# Mutating a nanobody against a Lacticaseibacillus rhodanese-like protein

The target is a rhodanese-like domain-containing protein from Lacticaseibacillus.

Target sequence: MTRRYKQYGGEIDGAQFEETMRKAQVIDLRESRDFHKSHVMGARNVPYSQFKEKIVGLRKDLPIYMYDMTGAVSLRAARRFQKAGFTQIYWLKNGFDQWSGKTKSDRH

Starting nanobody, numbered sequentially along the chain: QVQLQESGGGLVQAGGSLRLSCAASGTTVSKNGMGWYRQAPGKERELVAGILELGLTAYADSVKGRFTISRDNAKNTVYLQMNSLKPEDTAVYYCAVDPDDDDSDDPFKMYWGQGTQVTVSS

This is the structural model for those sequences.
């Protein structure tokens, strides 16, 4: 009998996140104020507080790469993505607080 | 309506082990997100370990390789096996349910047990 791990997701570190994120939907779970101050380059804002409304346009056939500020809500968000039918759900270890990759700001 | 009863805490020497149990009623542990959180004096409550309906788990970095979350669906119970305990693990440990409550739009809502004290002496 062969045991196989079906990969529905999991925590990934910043280096892996940055290296592989170009083929994923990068999701910022923070409130819009924090997003506009600074966010991962290429991220889309889906605040955890508005999760149900903001996920409608996301592609279920593409991986989700998500983060919050510290990782505190990531497992709960992963659960909500799974319940919505997403099957490839990854989140950034230690959140945006420890992100060292490229960022963008929507403020002047 | 949701009730969580933690047990298994106590005083243990560093390097020791404890197994916490969380008996649930008014909810089904296999149909919800379940977690263990802890709070040390003067610190914020933090996630220690979580387990989702389909078995996906996550752990705080500080406990990886030492703690294991599991569940027994027949007993409607969630466990936290804590090995190689350190004084830094001293805290009140709380069982929590991430509910599937459709009466609330608050995605931060959690149901909590009363907590069980774990004290690790050096």
């Amino acid at each position: 009998m062969t045991r196989r791990y079906k990969q529905y997701g999991g925590e990934i570190d910043g280096a892996q996140f940055e290296e592989t994120m170009r083929k994923a939907q990068v999701i910022d779970l923070r409130e819009s104020r924090d997003f506009h101050k600074s966010h991962v380059m290429g991220a889309r804002n889906v605040p955890y507080s508005q999760f149900k409304e903001k996920i409608v346009g996301l592609r279920k056939d593409l991986p989700i790469y998500m983060y919050d500020m510290t990782g505190a809500v990531s497992l709960r968000a992963a659960r909500r993505f799974q319940k919505a039918g997403f099957t490839q759900i990854y989140w950034l270890k230690n959140g945006f607080d420890q992100w060292s990759g490229k960022t963008k700001s929507d403020r002047h | 309506q949701v009730q969580l009863q933690e047990s298994g805490g106590g005083l243990v020497q560093a390097g020791g082990s404890l197994r916490l149990s969380c008996a649930a009623s008014g909810t089904t542990v296999s149909k919800n997100g379940m977690g263990w959180y802890r709070q040390a004096p003067g610190k914020e409550r933090e996630l220690v370990a979580g387990i989702l309906e389909l078995g996906l788990t996550a752990y705080a970095d500080s406990v990886k390789g030492r703690f294991t979350i599991s569940r027994d669906n027949a007993k409607n119970t969630v466990y936290l096996q804590m090995n190689s305990l350190k004084p830094e693990d001293t805290a009140v440990y709380y069982c929590a349910v991430d509910p599937d409550d459709d009466d609330s739009d608050d995605p931060f809502k959690m149901y909590w047990g009363q907590g069980t004290q774990v004290t690790v002496s050096s």

All structures and binding effects described here are inferred by computation, and none is measured.

## P107A

What happens when alanine replaces proline 107 in the nanobody's CDR3?

Prediction: The variant ranks far worse than the starting design, which is the current lead. P107 rests against target Y48 and S49 and makes backbone hydrogen bonds to target Y48 and R76. With alanine, no reliable binding mode emerges. A methyl group probably offers too little surface to replace the ring.

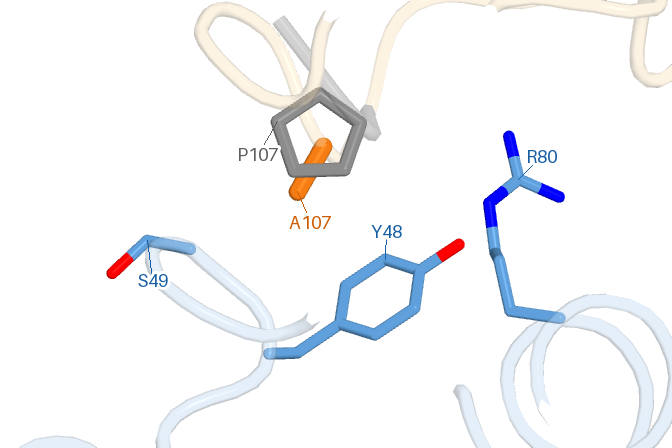
P107A beside target Y48, S49 and R80, with the old side chain gray, the new one orange and target residues blue. In every panel, a dashed line is a polar contact in that particular model; some don't hold up in repeat predictions, and the text doesn't count them.

## M110Q

How does a polar glutamine compare with methionine at CDR3 position 110?

Prediction: The two rank about the same, and the current lead keeps methionine. Both lie against target R76, and glutamine adds a hydrogen bond to it. That bond may only repay the cost of taking the amide out of water.

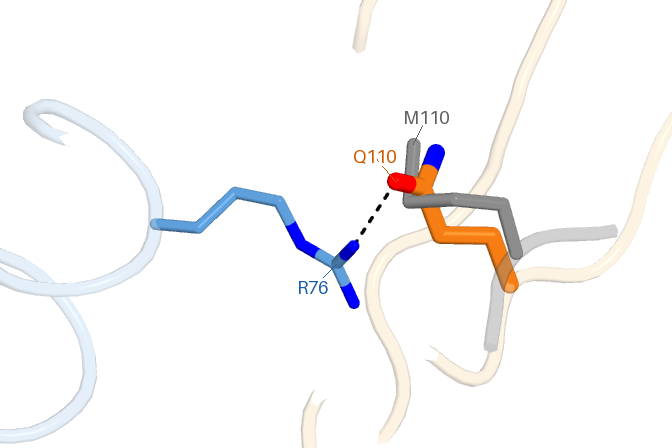
M110Q next to target R76.

## G50L, D98N and P107K

What comes of combining G50L in CDR2 with D98N and P107K in CDR3?

Prediction: The combination is computed to be highly unfavorable. Binder G50 only grazes target L75, but D98 forms salt bridges with R76, R79 and R80 on a target helix. Removing that negative charge while adding a lysine plausibly suits this basic surface poorly. The variant has no dependable placement, however, and the three effects cannot be separated.

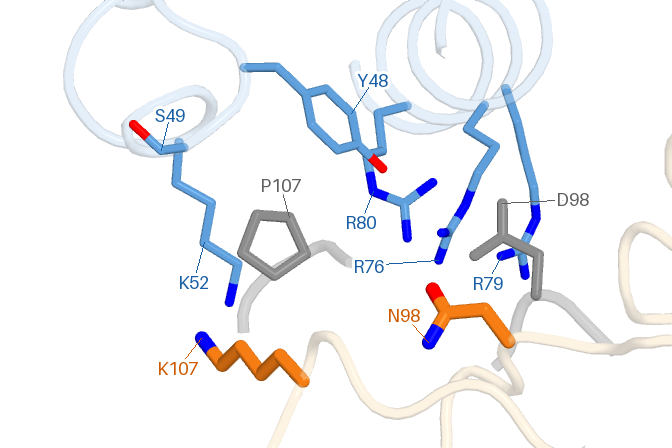
D98N and P107K laid onto the earlier design's pose, near target Y48, R76, R79 and R80.

## F108D

What does aspartate do in place of the CDR3 phenylalanine?

Prediction: It underperforms the current lead in silico by a wide margin. Binder F108 sits against target loop residues Y48 and S49, with a backbone hydrogen bond to target R76, whereas D108 yields no convincing complex. Despite the positive charge nearby, a small acid seems a poor substitute for a broad aromatic ring.

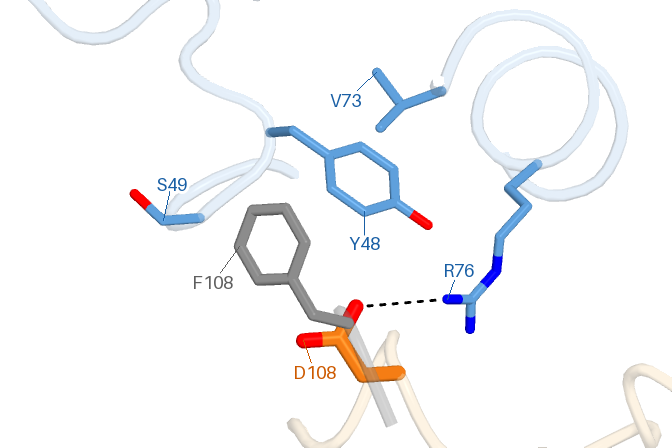
F108D among target Y48, S49, V73 and R76.

## L52D

How does the nanobody fare with aspartate at CDR2 position 52?

Prediction: It ranks far worse. Binder L52 nestles against L75, A78 and R79 of the target helix, and the variant cannot be placed with confidence. Aspartate could in principle pair with the arginine, but burying a charge against leucine and alanine is likely to cost more.

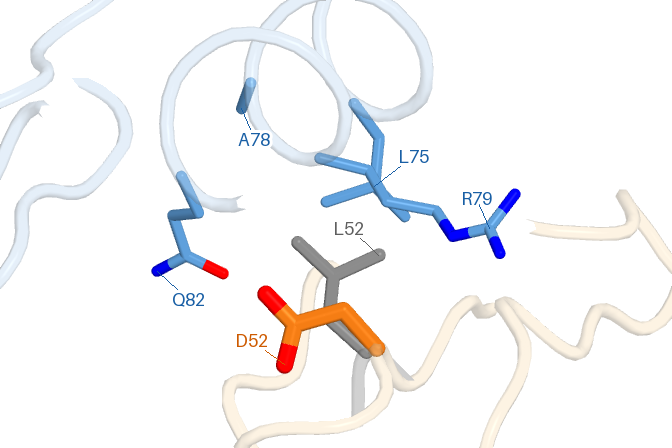
L52D superimposed on the earlier design's pose, with target L75, A78, R79 and Q82.

## P99E

What is the effect of glutamate at CDR3 position 99?

Prediction: The mutation is computed to be unfavorable. Binder P99 makes a backbone hydrogen bond to target R79, which E99 only brushes. Elsewhere, binder N32 gains a hydrogen bond to R79 and binder D100 settles against target K83, but these do not compensate. Proline may help hold the loop in shape.

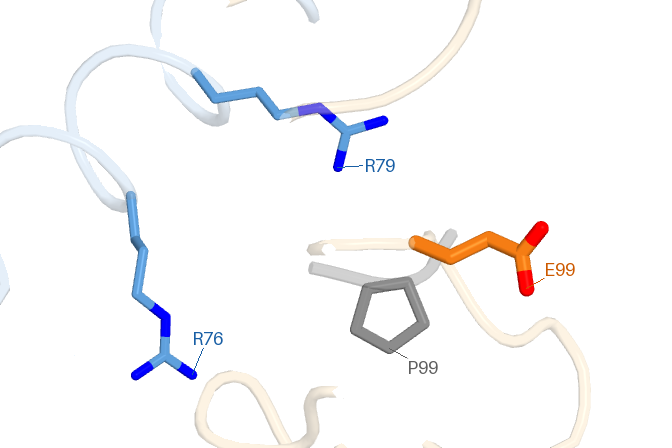
P99E alongside target R76 and R79.

## G33A, L52V and A58S

How do G33A in CDR1 and L52V and A58S in CDR2 perform together?

Prediction: They underperform heavily in silico, leaving no trustworthy bound structure. In the current lead, G33 lightly meets target R79, while L52 and A58 both contact target L75. A shorter valine and a polar serine could weaken that nonpolar patch, though no single mutation can be blamed.

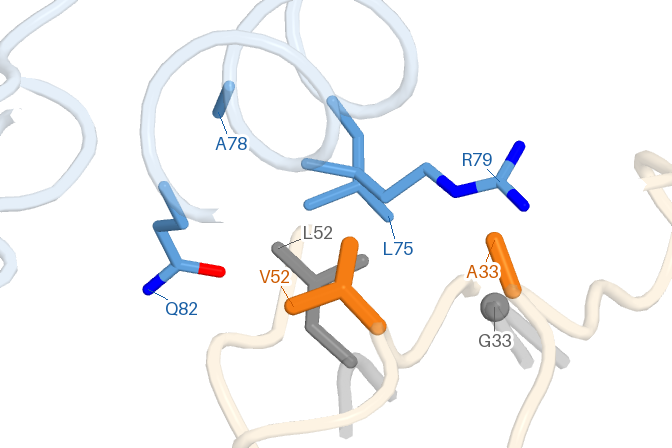
L52V and G33A with target L75, A78, R79 and Q82.

## M110Y

What if CDR3 position 110 carries an aromatic tyrosine?

Prediction: The variant ranks far worse than the current lead. Methionine lies along target R76, while tyrosine gives no well-defined complex. Since glutamine is tolerated here, the site may accept a slender, flexible side chain but lack room for a rigid ring.

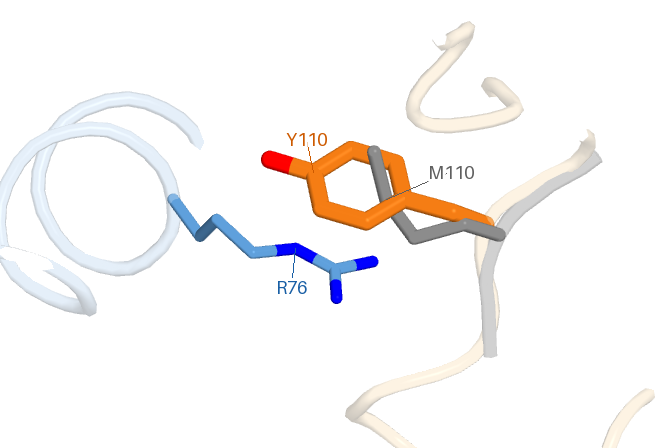
M110Y beside target R76.

## P99L

How does leucine compare with proline at CDR3 position 99?

Prediction: Leucine underperforms in silico. The backbone hydrogen bond to target R79 survives, and binder N32 gains a hydrogen bond to the same arginine, so the contacts do not explain the drop. Loss of proline's backbone rigidity would fit both this result and P99E.

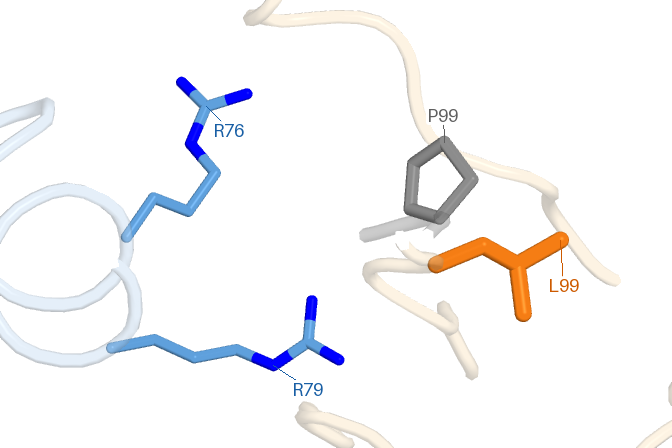
P99L near target R76 and R79.

## L52V, D98G and P99I

What follows when L52V in CDR2 accompanies D98G and P99I in CDR3?

Prediction: This set is computed to be strongly unfavorable, and the starting design remains the current lead. The mutations shorten a side chain facing target L75, remove the acid that pairs with target R76, R79 and R80, and probably loosen CDR3. Any of these could explain why no credible binding mode appears.

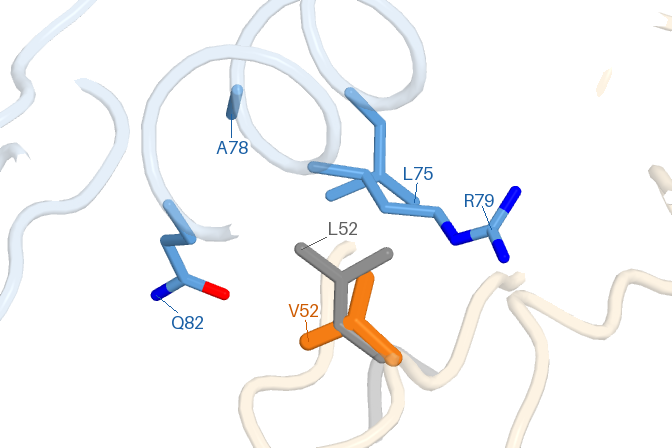
L52V laid onto the earlier design's pose, facing target L75, A78, R79 and Q82.

## L54S, P107I and K109A

What comes of joining L54S in CDR2 to P107I and K109A in CDR3?

Prediction: The variant outperforms the starting design in silico and becomes the current lead, carrying all three mutations forward. Binder L54 has no lasting target contact, whereas S54 hydrogen bonds to target Q82. Binder I107 keeps the backbone bonds to target Y48 and R76 and still leans on Y48, but trades target S49 for F51 and R80.

Binder A109 retains the backbone bond to target R76 while shedding a positive charge near the basic helix. Binder D61 also gains a hydrogen bond to target N94, and binder D101 meets target K52. Any of the three mutations could contribute, and none is tested alone.

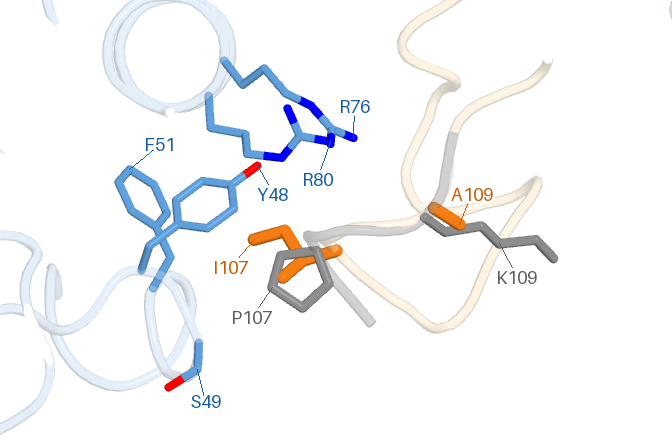
P107I and K109A among target Y48, S49, F51, R76 and R80.

## G33F, P99V and F108D

How does the current lead respond to G33F in CDR1 plus P99V and F108D in CDR3?

Prediction: The variant ranks far worse and has no reliable placement. It adds bulk near target R79, gives up a proline and removes the ring that meets target Y48 and S49. F108D alone is very unfavorable in the starting design, so it may be enough to account for this result.

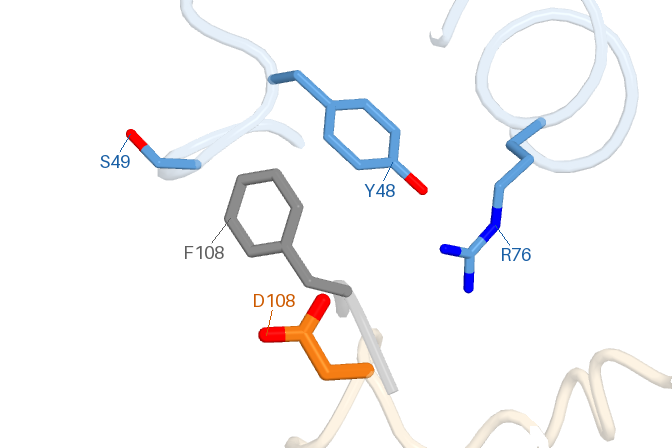
F108D overlaid on the earlier design's pose, with target Y48, S49 and R76.

## L52I

What happens when leucine 52 in CDR2 becomes its isomer, isoleucine?

Prediction: The mutation is computed to be highly unfavorable in this background. Leucine fits against target L75, A78 and R79, but the variant gives no dependable complex for comparison. Isoleucine is similarly nonpolar and branches closer to the backbone. That shape might matter in this particular sequence, though the contacts offer no explanation.

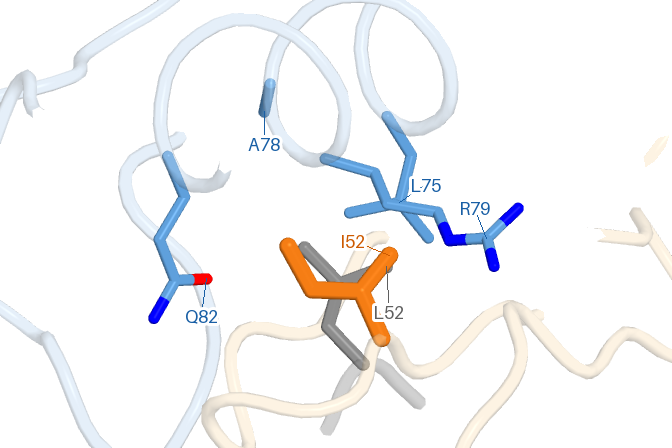
L52I facing target L75, A78, R79 and Q82.

## I51Y, D100S and D101L

What is the effect of I51Y in CDR2 together with D100S and D101L in CDR3?

Prediction: The variant greatly underperforms in silico, and its position on the target is uncertain. In the current lead, D100 forms salt bridges with target R79 and K83, and D101 with target K52 and R80. Losing both acids is a plausible cause, although enlarging binder I51, which skims target L75, may also contribute.

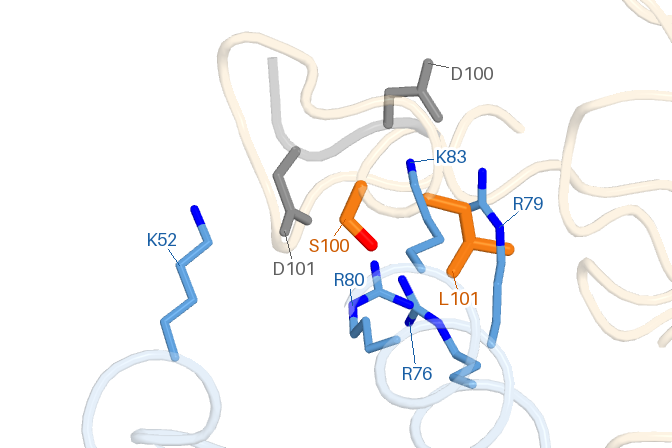
D101L and D100S laid onto the earlier design's pose, near target K52, R79, R80 and K83.

## E53D

Does it matter if the acid at CDR2 position 53 is one carbon shorter?

Prediction: Yes, the variant ranks far worse. Binder E53 both lies against target R79 and forms a salt bridge with it. D53 pairs with target R79 and K83 but loses the packing. Although binder K31 gains a backbone hydrogen bond to R79, binder D98 no longer packs against that arginine, nor D101 against target K52, and binder D61 loses its bond to target N94. Glutamate's reach seems to support a closer overall fit, worth more than an added charge pair.

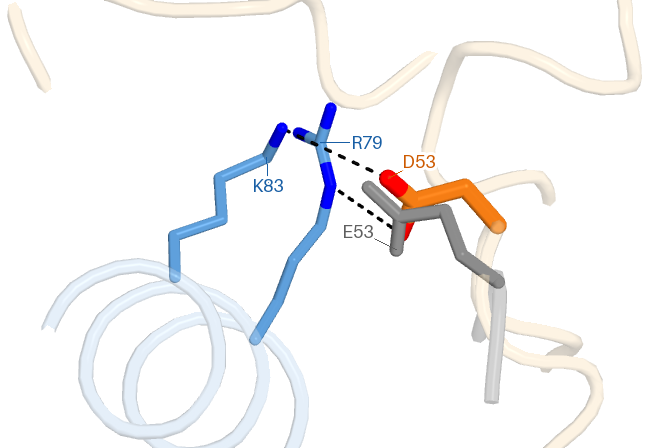
E53D with target R79 and K83.

## N32K

How does lysine fare in place of asparagine 32 in CDR1?

Prediction: The mutation is computed to be favorable and joins the current lead. Binder N32 scarcely reaches target R79, and K32 puts a like charge near it, which would ordinarily repel. Meanwhile, binder P99 gains a backbone hydrogen bond to target R80. The lysine's own contact does not explain the gain, which may come indirectly from a shift in CDR3.

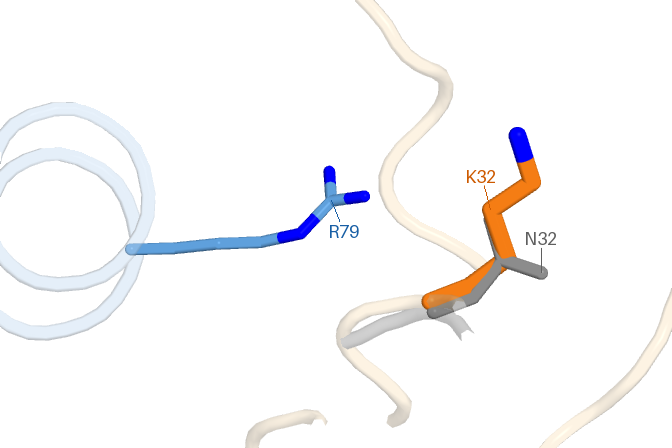
N32K near target R79.

## D98W, D100Q and F108Q

What results from making D98W, D100Q and F108Q together in CDR3?

Prediction: The variant ranks far worse than the current lead, with no convincing bound arrangement. It gives up acids that between them pair with target R76, R79, R80 and K83, along with the ring against target Y48 and S49. Both charge pairing and packing probably suffer, in unknown proportions.

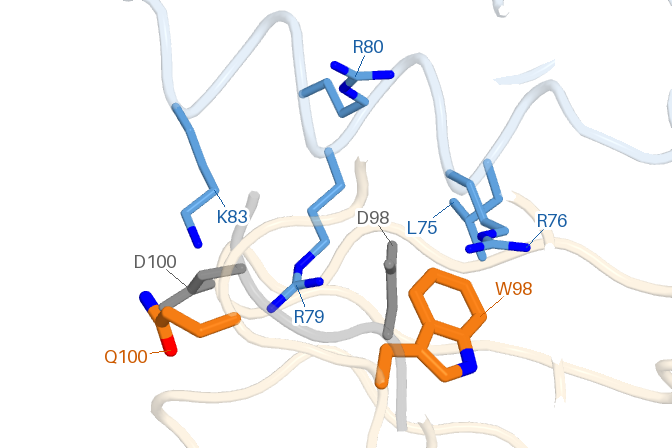
D98W and D100Q beside target L75, R76, R79, R80 and K83.

## L52I with K32 present

What does L52I do in CDR2 when the nanobody carries N32K?

Prediction: It outperforms the current lead in silico and is kept. Binder I52 contacts target L75, A78 and R79, just as leucine does, and framework D61 is no longer close to the like charge of target E11. That relief may help, but the contacts at position 52 do not explain the reversal. Only N32K separates this variant from the earlier L52I variant, so the mutation's predicted effect appears to depend on its background.

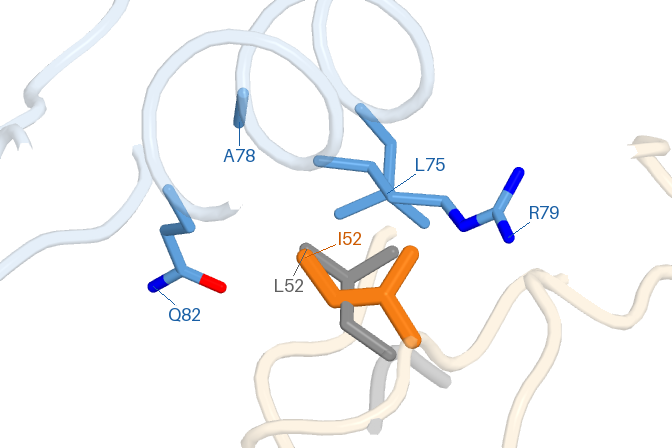
L52I with target L75, A78, R79 and Q82.

## What does this target want from a binder?

The best design overall carries N32K, L52I, L54S, P107I and K109A. It ranks far better than the start, and its interface is modelled with confidence.

Its sequence: QVQLQESGGGLVQAGGSLRLSCAASGTTVSKKGMGWYRQAPGKERELVAGIIESGLTAYADSVKGRFTISRDNAKNTVYLQMNSLKPEDTAVYYCAVDPDDDDSDDIFAMYWGQGTQVTVSS

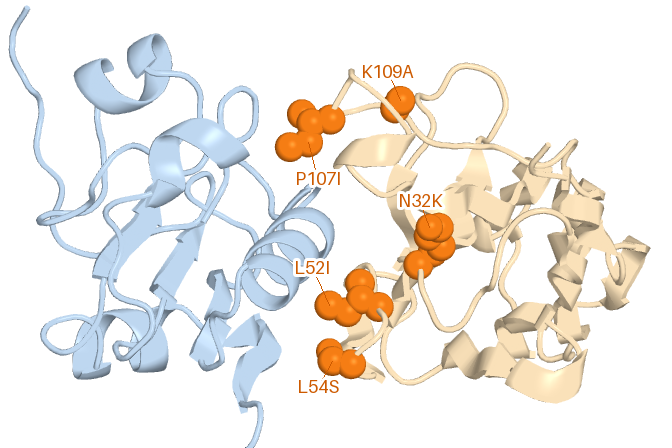
The whole final complex, with the target pale blue, the binder pale orange and side chains that differ from the start as orange spheres.

The predictions favor acids facing the target's basic helix. Binder E53, D98, D100 and D101 together pair with target R76, R79, R80 and K83, and position 53 does much better with glutamate than aspartate. The CDR3 acids are only mutated in combinations, so their individual importance is inferred from contacts. In the framework, binder D61 and K64 pair with target K93 and E11, respectively.

They also favor nonpolar packing around those charges. Binder position 52 suits leucine or isoleucine, depending on background, against target L75 and A78, while binder A58 meets target L75 and binder L56 meets target G9 and W91. In CDR3, I107 and aromatic F108 cover target Y48, and positions 107 to 109 make backbone hydrogen bonds to target R76. Proline is preferred at binder position 99, and flexible methionine or glutamine at 110. Binder S54, I107 and A109 are supported as a set, while K32 helps for reasons that remain unclear.

The predictions disfavor aspartate at binder positions 52 and 108, alanine at 107, tyrosine at 110, and combinations that strip acids from CDR3. Extra salt bridges or hydrogen bonds do not ensure a better rank, and a conservative mutation can be worth revisiting once the surrounding sequence changes.